Engineer: What is the target, and where does the binder sit on it?

Analyst: It is a protein annotated as a beta-lactamase, from Helicobacter sp. 16-1353. The site is a broad, mostly helical surface that mixes leucines and aromatic rings with serines, asparagines and a few charges. Every structure and effect on binding described here is a computed prediction, not a laboratory measurement.

Engineer: The target's sequence is: MKKIVLLLALSYAFLSAFTINEADIENYKRKCEAGNKDACYDLGSHYSNKLGLSTNDLETKQLKLKYFMRGCNDLREGRSCSSLGSHYGLVEKDKNKELEFYNKACDYNNSNSCRLLANIYESDANNASGKDKKELIRKSKQYNKKACNLGHKLACGDV

The starting minibinder, 64 residues long and our first template, is: MNIDDLAKYPGFTEADFRQVLAEFAEYAKEQRAEDGITTPLTPAEIFEGYEFFAVLARLRKEQQ

The predicted pose of the binder on its target:
């Protein structure tokens, strides 16, 4: 019961928390355009929730990307970069862009993205051999060390 | 993307989705208890944590 209640509570909190009232959207846009990192991230998350995994809702996708790109590229906000990496990895299935944005996010000290890079390189190493495998393992350990130093405790066990 | 959409992610079973939620819930509980945090998760923390574990679950599926 407690485990199921917690999962349901997380689901409800997720749905409620990322729904920006339509009356508030223009205020969030103004704040994001004025350089408010949290407003940019909140707008990107709002459109991410609306978009889901759709590849055909181009308008919602472009709004999602617009506000995460401002947060990531213009405001150097690691969470926005991380969400762009996840978008390209889960929605677009574009590994090059996934890695590009996770690298930016990790460079901006987003510990989750450093840990995700470590896991991606570990996964790639499992499919490689010889010198290539060793280099991928080295990269994975490097990113786990950075994630650990940034406070991602799960990464500390894999350095 | 929302939780219902991720449950329908190509290649995910319902069991994979339930595992993602269970892992996120356990990690959040243990991490917050260790740090002494008793306040509710913020919307941003929930979204970021959810995306993290969804990507991990995808990587596990790709290794199968």
């Amino acid at each position: 019961m407690k485990k199921i209640v917690l999962l349901l509570a997380l689901s409800y909190a997720f749905l409620s928390a990322f729904t920006i009232n339509e009356a508030d959207i223009e205020n969030y846009k103004r704040k994001c355009e004025a350089g408010n990192k949290d407003a940019c991230y909140d707008l990107g998350s709002h459109y991410s929730n609306k978009l889901g995994l759709s590849t055909n809702d181009l308008e919602t996708k472009q709004l999602k990307l617009k506000y995460f790109m401002r947060g990531c590229n213009d405001l150097r906000e690691g969470r926005s970069c991380s969400s762009l990496g996840s978008h390209y990895g889960l929605v677009e299935k574009d590994k090059n862009k996934e890695l590009e944005f996770y690298n930016k996010a990790c460079d901006y000290n987003n510990s989750n993205s450093c840990r995700l890079l470590a896991n991606i390189y570990e996964s790639d190493a499992n499919n490689a051999s010889g010198k290539d495998k060793k280099e991928l393992i080295r990269k994975s350990k490097q990113y786990n060390k950075k994630a650990c130093n940034l406070g991602h405790k799960l990464a500390c066990g894999d350095v | 993307m929302n939780i219902d959409d991720l449950a329908k992610y190509p290649g995910f079973t319902e069991a994979d989705f339930r595992q993602v939620l269970a892992e996120f819930a356990e990690y959040a509980k243990e991490q917050r208890a260790e740090d002494g945090i008793t306040t509710p998760l913020t919307p941003a923390e929930i979204f970021e944590g959810y995306e993290f574990f969804a990507v991990l679950a995808r990587l596990r599926k790709e290794q199968q």

Analyst: It meets the target through an N-terminal loop and two helices. Each trial makes one substitution in the template, meaning the best design so far.

Engineer: Binder Glu48, in the second helix, hydrogen-bonds to target Asn110 and Asn112. Is the E48Y variant predicted to be a stronger binder than the template?

Analyst: No, much weaker. The variant cannot be placed reliably on the target, so its contacts are unknown. Losing the negative charge or adding a bulky ring may be responsible.

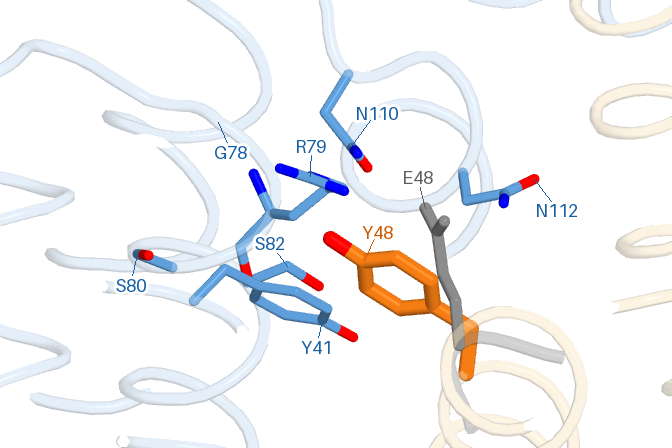
E48Y is shown near target Arg79, Asn110 and Asn112, with the old side chain gray, the new one orange and target residues blue. The close-ups each come from a single predicted structure, whose polar contacts are dashed; only those that persist from model to model count as bonds in the text.

Engineer: Further along that helix, Val55 rests against target Leu90 and Leu116. Does V55Y reduce the predicted affinity?

Analyst: Yes, it seems to fall sharply, and no dependable bound arrangement emerges. A compact valine probably fits between those leucines where a tyrosine has too little room.

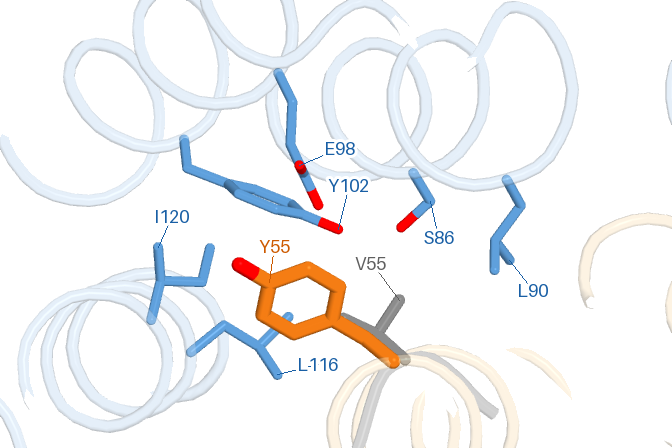
V55Y is laid onto the earlier design's pose, beside target Leu90, Tyr102 and Leu116.

Engineer: Near the binder's C-terminus, Gln63 lies against target Ser123 and hydrogen-bonds to its backbone, its side chain and Asn126. Is the Q63M variant expected to bind less or more avidly?

Analyst: About equally avidly, so the template stays. Methionine still touches Ser123 but makes none of those hydrogen bonds, which suggests they contribute little.

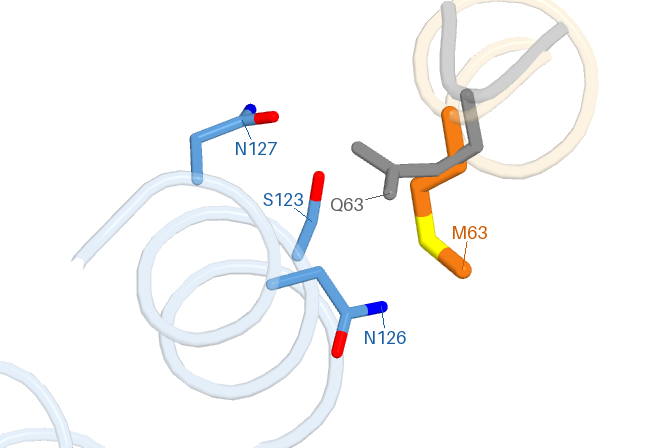
Q63M appears with target Ser123, Asn126 and Asn127.

Engineer: Asp35, in the binder's first helix, forms a salt bridge with target Lys153. Assume D35A is introduced. Is binding predicted to drop?

Analyst: No, it is predicted to stay level, and the template keeps aspartate. Alanine has no lasting contact with the target. The bridge looks dispensable, perhaps because binder Glu34 also pairs with Lys153.

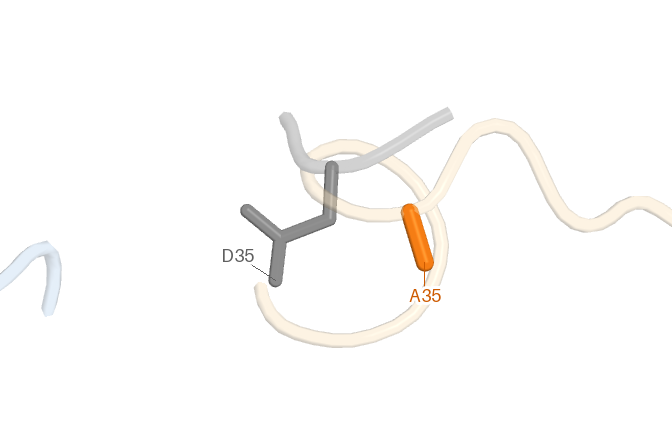
D35A is shown with the old binder laid onto the new pose and no target residue close enough to draw.

Engineer: Glu51, in the binder's second helix, touches and hydrogen-bonds to target Ser83. Categorise the prediction for E51D: affinity-enhancing, affinity-reducing or affinity-neutral.

Analyst: Strongly affinity-reducing, with the binder's placement left uncertain. Aspartate keeps the charge but is one methylene shorter, so reach is probably what matters.

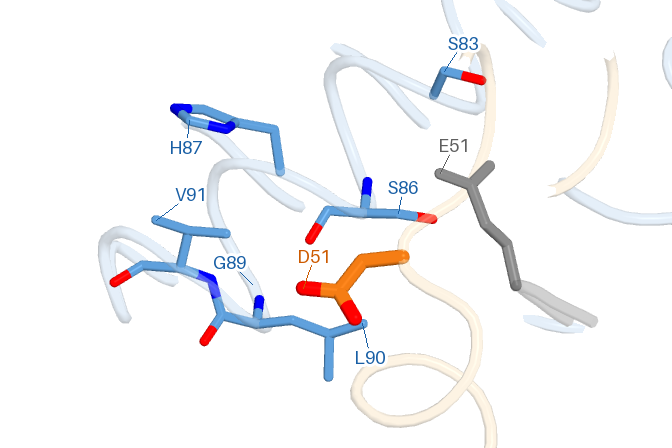
E51D is overlaid on the earlier design's pose, near target Ser83, Ser86 and His87.

Engineer: Arg18, in the binder's first helix, has no persistent contact with the target. Is the R18Q variant a stronger predicted binder than the template?

Analyst: Yes, much stronger, and it becomes the template. Gln18 has no persistent contact either. Elsewhere, binder Met1 leaves target Ser48 and Gly52, settles against Phe18 and Asn49, and forms a backbone hydrogen bond with Leu15. Removing a positive charge may act indirectly, but contacts at position 18 do not explain the gain.

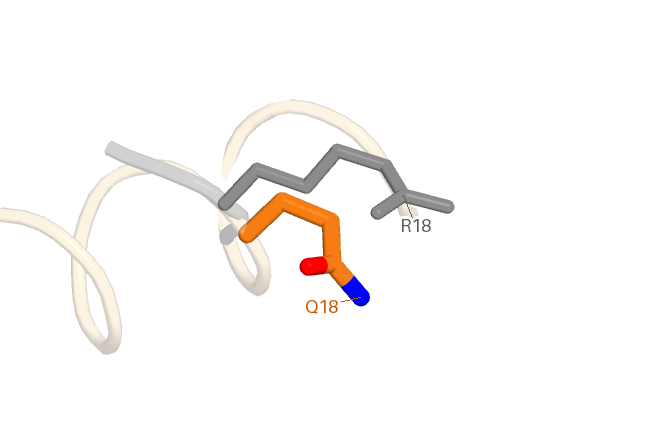
R18Q is shown with no target residue near enough to draw.

Engineer: In this template, Phe47 of the second helix nestles among target Phe18, Tyr41, Ser45, Ser48 and Phe68. Does F47W reduce the modelled affinity?

Analyst: Yes, it seems to decrease greatly. Tryptophan touches only target Phe14 and Phe18, and binder Met1 loses its bond to target Leu15. The larger ring probably cannot occupy the space that phenylalanine fills.

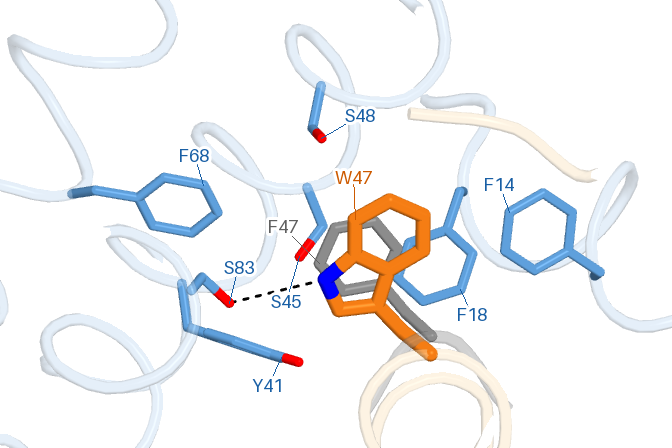
F47W is shown among target Phe14, Phe18, Tyr41, Ser45 and Ser48.

Engineer: Ala25, in the binder's first helix, sits against target Leu6. Is the A25R variant predicted to bind less or more avidly?

Analyst: Less avidly. Arginine only grazes target Phe14, the binder shifts, and its Met1 returns toward target Ser48. A long, charged side chain seems ill suited to this close hydrophobic contact.

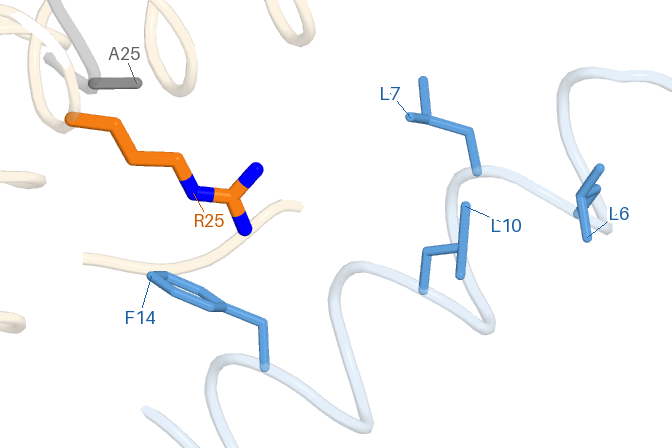
A25R appears beside target Leu6, Leu7, Leu10 and Phe14.

Engineer: Binder Met1 touches target Phe14, Phe18 and Asn49, with that backbone bond to Leu15. Assume M1L is introduced. Is binding predicted to drop?

Analyst: Yes, it is predicted to drop steeply. Leucine instead touches target Leu53 and bonds through its backbone to Ser48. The binder moves, and its Tyr9, Tyr27 and Asp35 each lose a contact. A branched side chain may not settle where flexible methionine does.

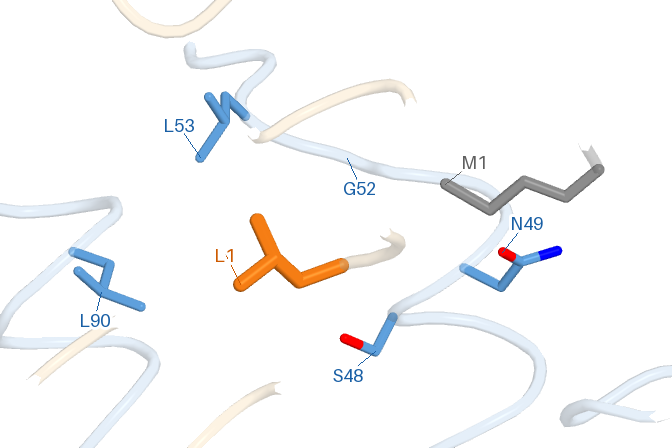
M1L is shown near target Ser48 and Leu53, with the old binder laid onto the new pose.

Engineer: Binder Gln63 now hydrogen-bonds to the backbone and side chain of target Ser123. How would you categorise the predicted effect of Q63K?

Analyst: Affinity-reducing. Lysine forms a salt bridge with target Glu122, but the pose changes and binder Met1 loses target Leu15, Phe18 and Asn49. Since methionine is tolerated at position 63, the displacement is a likelier cause than the missing Ser123 bonds.

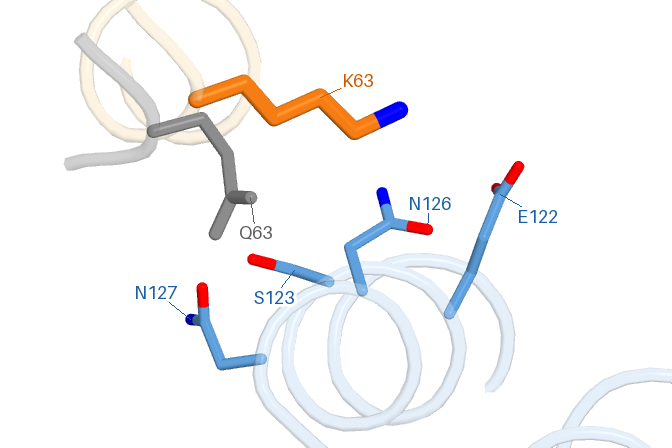
Q63K appears with target Glu122, Ser123 and Asn126.

Engineer: Back to binder Met1, lying by target Phe14, Leu15, Phe18 and Asn49. Is the M1W variant predicted to be a stronger binder than the template?

Analyst: No, far weaker. Tryptophan lies against target Gly52 and Leu90, with a backbone bond to Ser48, and the binder is displaced. As with leucine, hydrophobic character alone seems unable to replace methionine's slender shape.

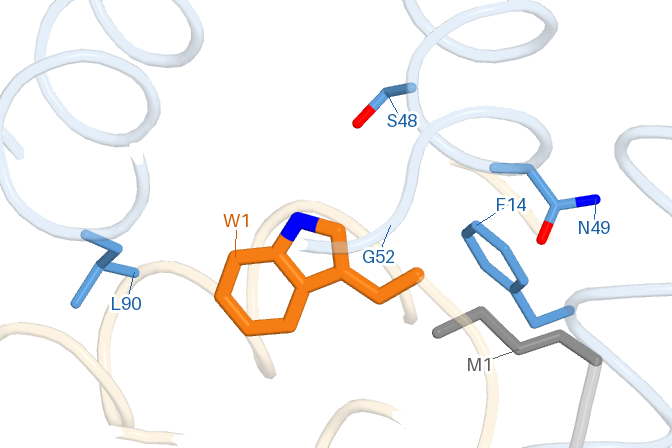
M1W is shown near target Ser48, Gly52 and Leu90, with the old binder superimposed on the new pose.

Engineer: Ala44, early in the binder's second helix, touches target Tyr41. Does A44F reduce the computed affinity?

Analyst: Yes, it seems to decrease a great deal. Phenylalanine reaches both Tyr41 and Asp42 on the target, but the binder shifts and its Met1 moves over to target Ser48 and Leu90. The ring probably acts as a wedge where alanine allows a close approach.

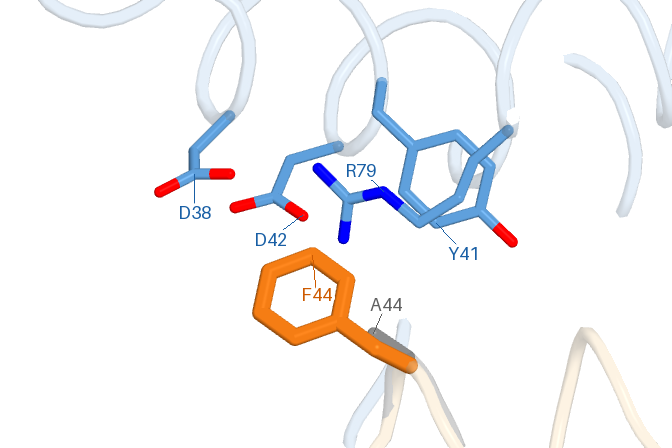
A44F is shown with target Asp38, Tyr41, Asp42 and Arg79.

Engineer: Ala7, in the binder's N-terminal loop, makes no lasting target contact. Is the A7P variant expected to bind less or more avidly?

Analyst: More avidly, so the template now carries A7P along with R18Q. Proline rests against target Ser48, while binder Met1 lets go of target Asn49. The new contact may help, and proline's restricted backbone may also hold the loop in a suitable shape.

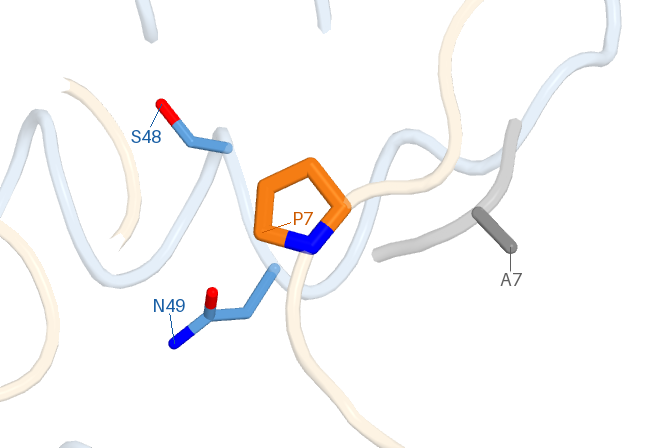
A7P appears beside target Ser48 and Asn49, with the old binder laid onto the new pose.

Engineer: Next in that loop, Lys8 lies against target Leu53. Assume K8V is introduced. Is binding predicted to drop?

Analyst: Yes, it is predicted to drop. Valine still touches Leu53, so the contacts do not account for it. Branching close to the backbone might suit this loop poorly.

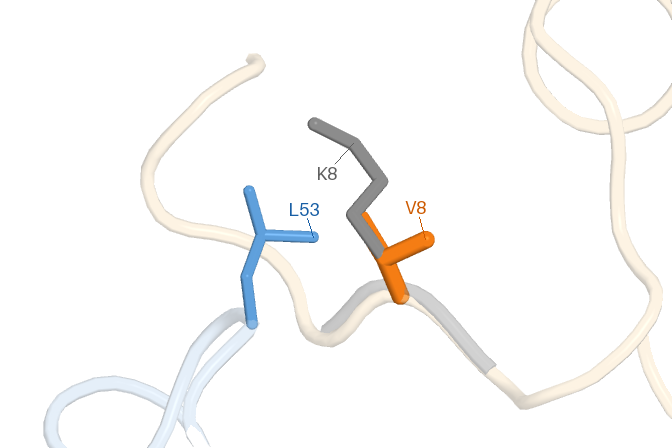
K8V is shown next to target Leu53.

Engineer: In the current template, binder Glu48 lies against target Arg79 and hydrogen-bonds to Asn110. Categorise the prediction for E48Y in this setting.

Analyst: Strongly affinity-reducing again. This time tyrosine has a defined place, touching target Tyr41, Arg79 and Asn112 and hydrogen-bonding to Asn110 and Asn112. Those contacts do not explain the loss, but a carboxylate beside positively charged Arg79 may be worth more than the extra packing.

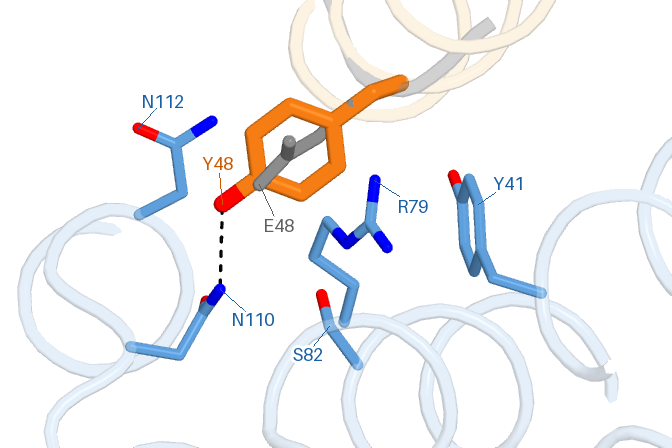
E48Y appears among target Tyr41, Arg79, Asn110 and Asn112.

Engineer: Binder Phe47 now rests on target Ser45 and Ser48. Is the F47L variant a stronger predicted binder than the template?

Analyst: No, much weaker. Leucine keeps only Ser45, and binder Pro7, Glu48 and Glu51 lose their packing against target Ser48, Arg79 and Ser83, respectively. Taken with tryptophan, this suggests that the site favors phenylalanine's particular size and flat shape.

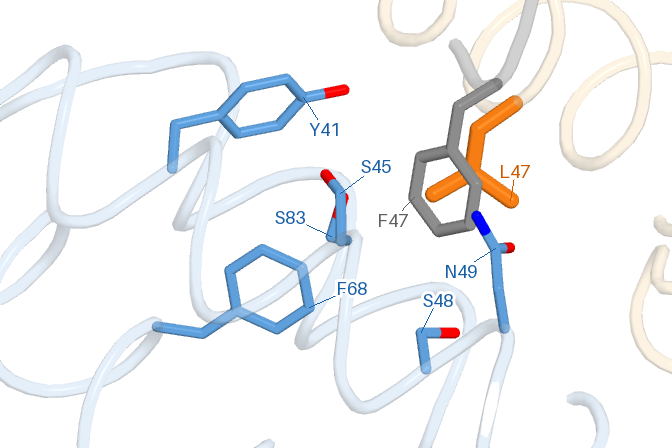
F47L is shown with target Tyr41, Ser45, Ser48 and Phe68.

Engineer: Asp5, in the binder's N-terminal loop, just brushes target Phe18 and Asn49. Does D5K reduce the predicted affinity?

Analyst: No, it seems steady, and the template is unchanged. Lysine only skims Asn49. The position is probably too loosely engaged for a charge reversal to matter.

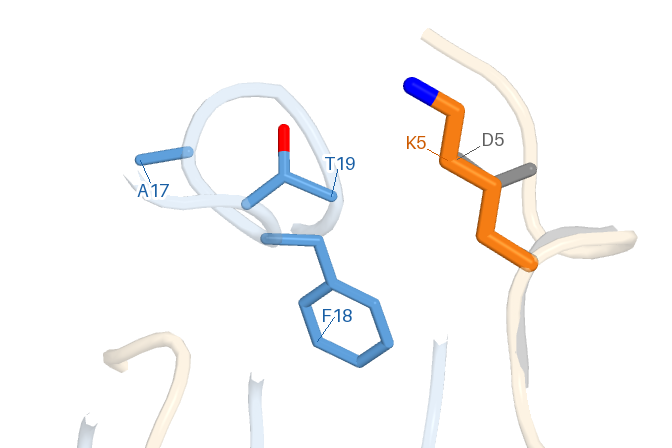
D5K appears near target Ala17, Phe18 and Thr19.

Engineer: Tyr27, in the binder's first helix, leans on target Leu154. Is the Y27Q variant predicted to bind less or more avidly?

Analyst: About equally avidly, so tyrosine stays. Glutamine makes only glancing contact with Leu154, which suggests that the ring's packing adds little.

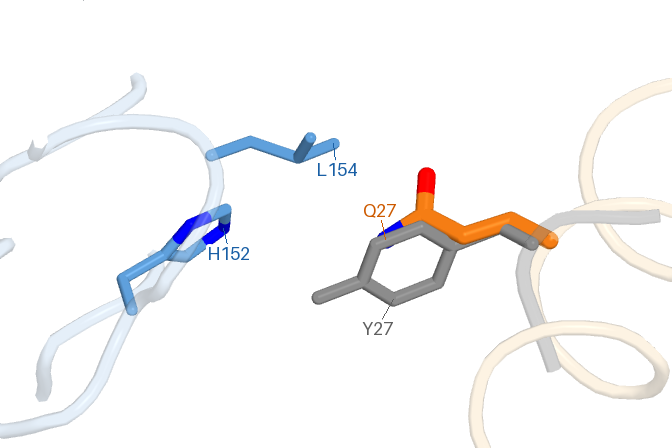
Y27Q is shown beside target His152 and Leu154.

Engineer: Thr38, in the loop between the binder's helices, has no stable target contact. Assume T38D is introduced. Is binding predicted to drop?

Analyst: No, it is predicted to stay level, and the substitution is not kept. Aspartate also finds no stable partner, although binder Leu21 picks up target Leu6. The added charge probably lies too far from the target to count.

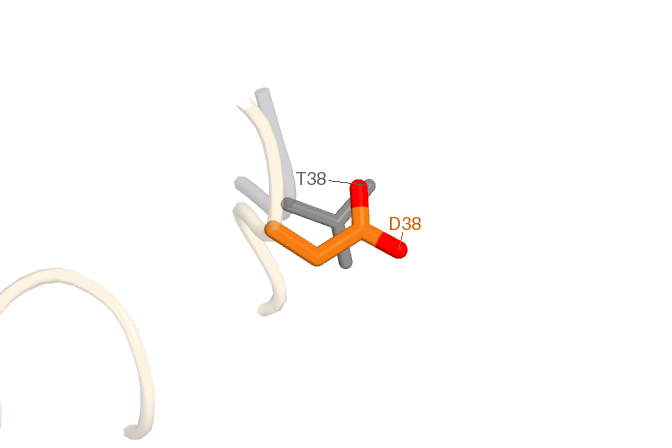
T38D is shown with no target residue within drawing distance.

Engineer: Which design comes out best overall?

Analyst: The one carrying R18Q and A7P. It is predicted to bind far better than the starting design, and its interface is modelled with confidence. Its sequence is: MNIDDLPKYPGFTEADFQQVLAEFAEYAKEQRAEDGITTPLTPAEIFEGYEFFAVLARLRKEQQ

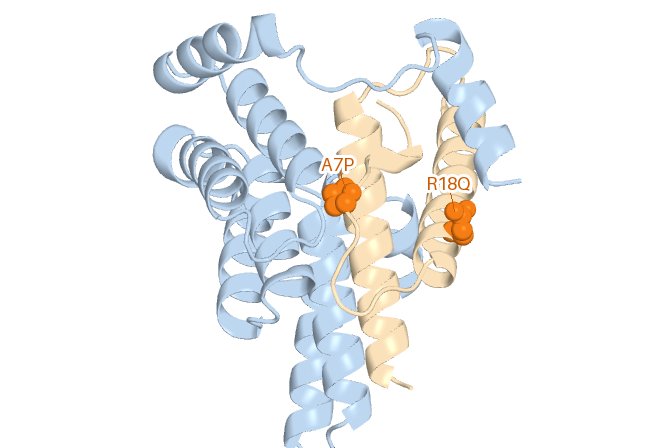
The final complex has the target in pale blue and the binder in pale orange, with the side chains from R18Q and A7P as orange spheres.

Engineer: What does this target want from a binder?

Analyst: The predictions favor a closely fitted second helix. That means a small Ala44 against target Tyr41, Phe47 over target Ser45 and Ser48, acidic Glu48 by target Arg79 and Asn110, Glu51 long enough to reach target Ser83, and a compact Val55 against target Leu90 and Leu116. Binder Phe52, Leu56, Arg58 and Leu59 extend that face, though no trial tests them.

Elsewhere on the binder, they favor flexible Met1 near target Phe18, Pro7 against target Ser48, lysine over valine at position 8, and alanine over arginine at 25. They also favor glutamine over arginine at 18, apparently for an indirect reason. Positions 5, 27, 35 and 38 each tolerate the substitution tried, and 63 accepts methionine but fares worse with lysine.

They argue against adding bulk at the snug positions of the second helix, shortening Glu51, or treating hydrophobic side chains as interchangeable. A new contact is also a poor guide to predicted affinity when it comes with a displaced binder or the loss of a well-placed charge.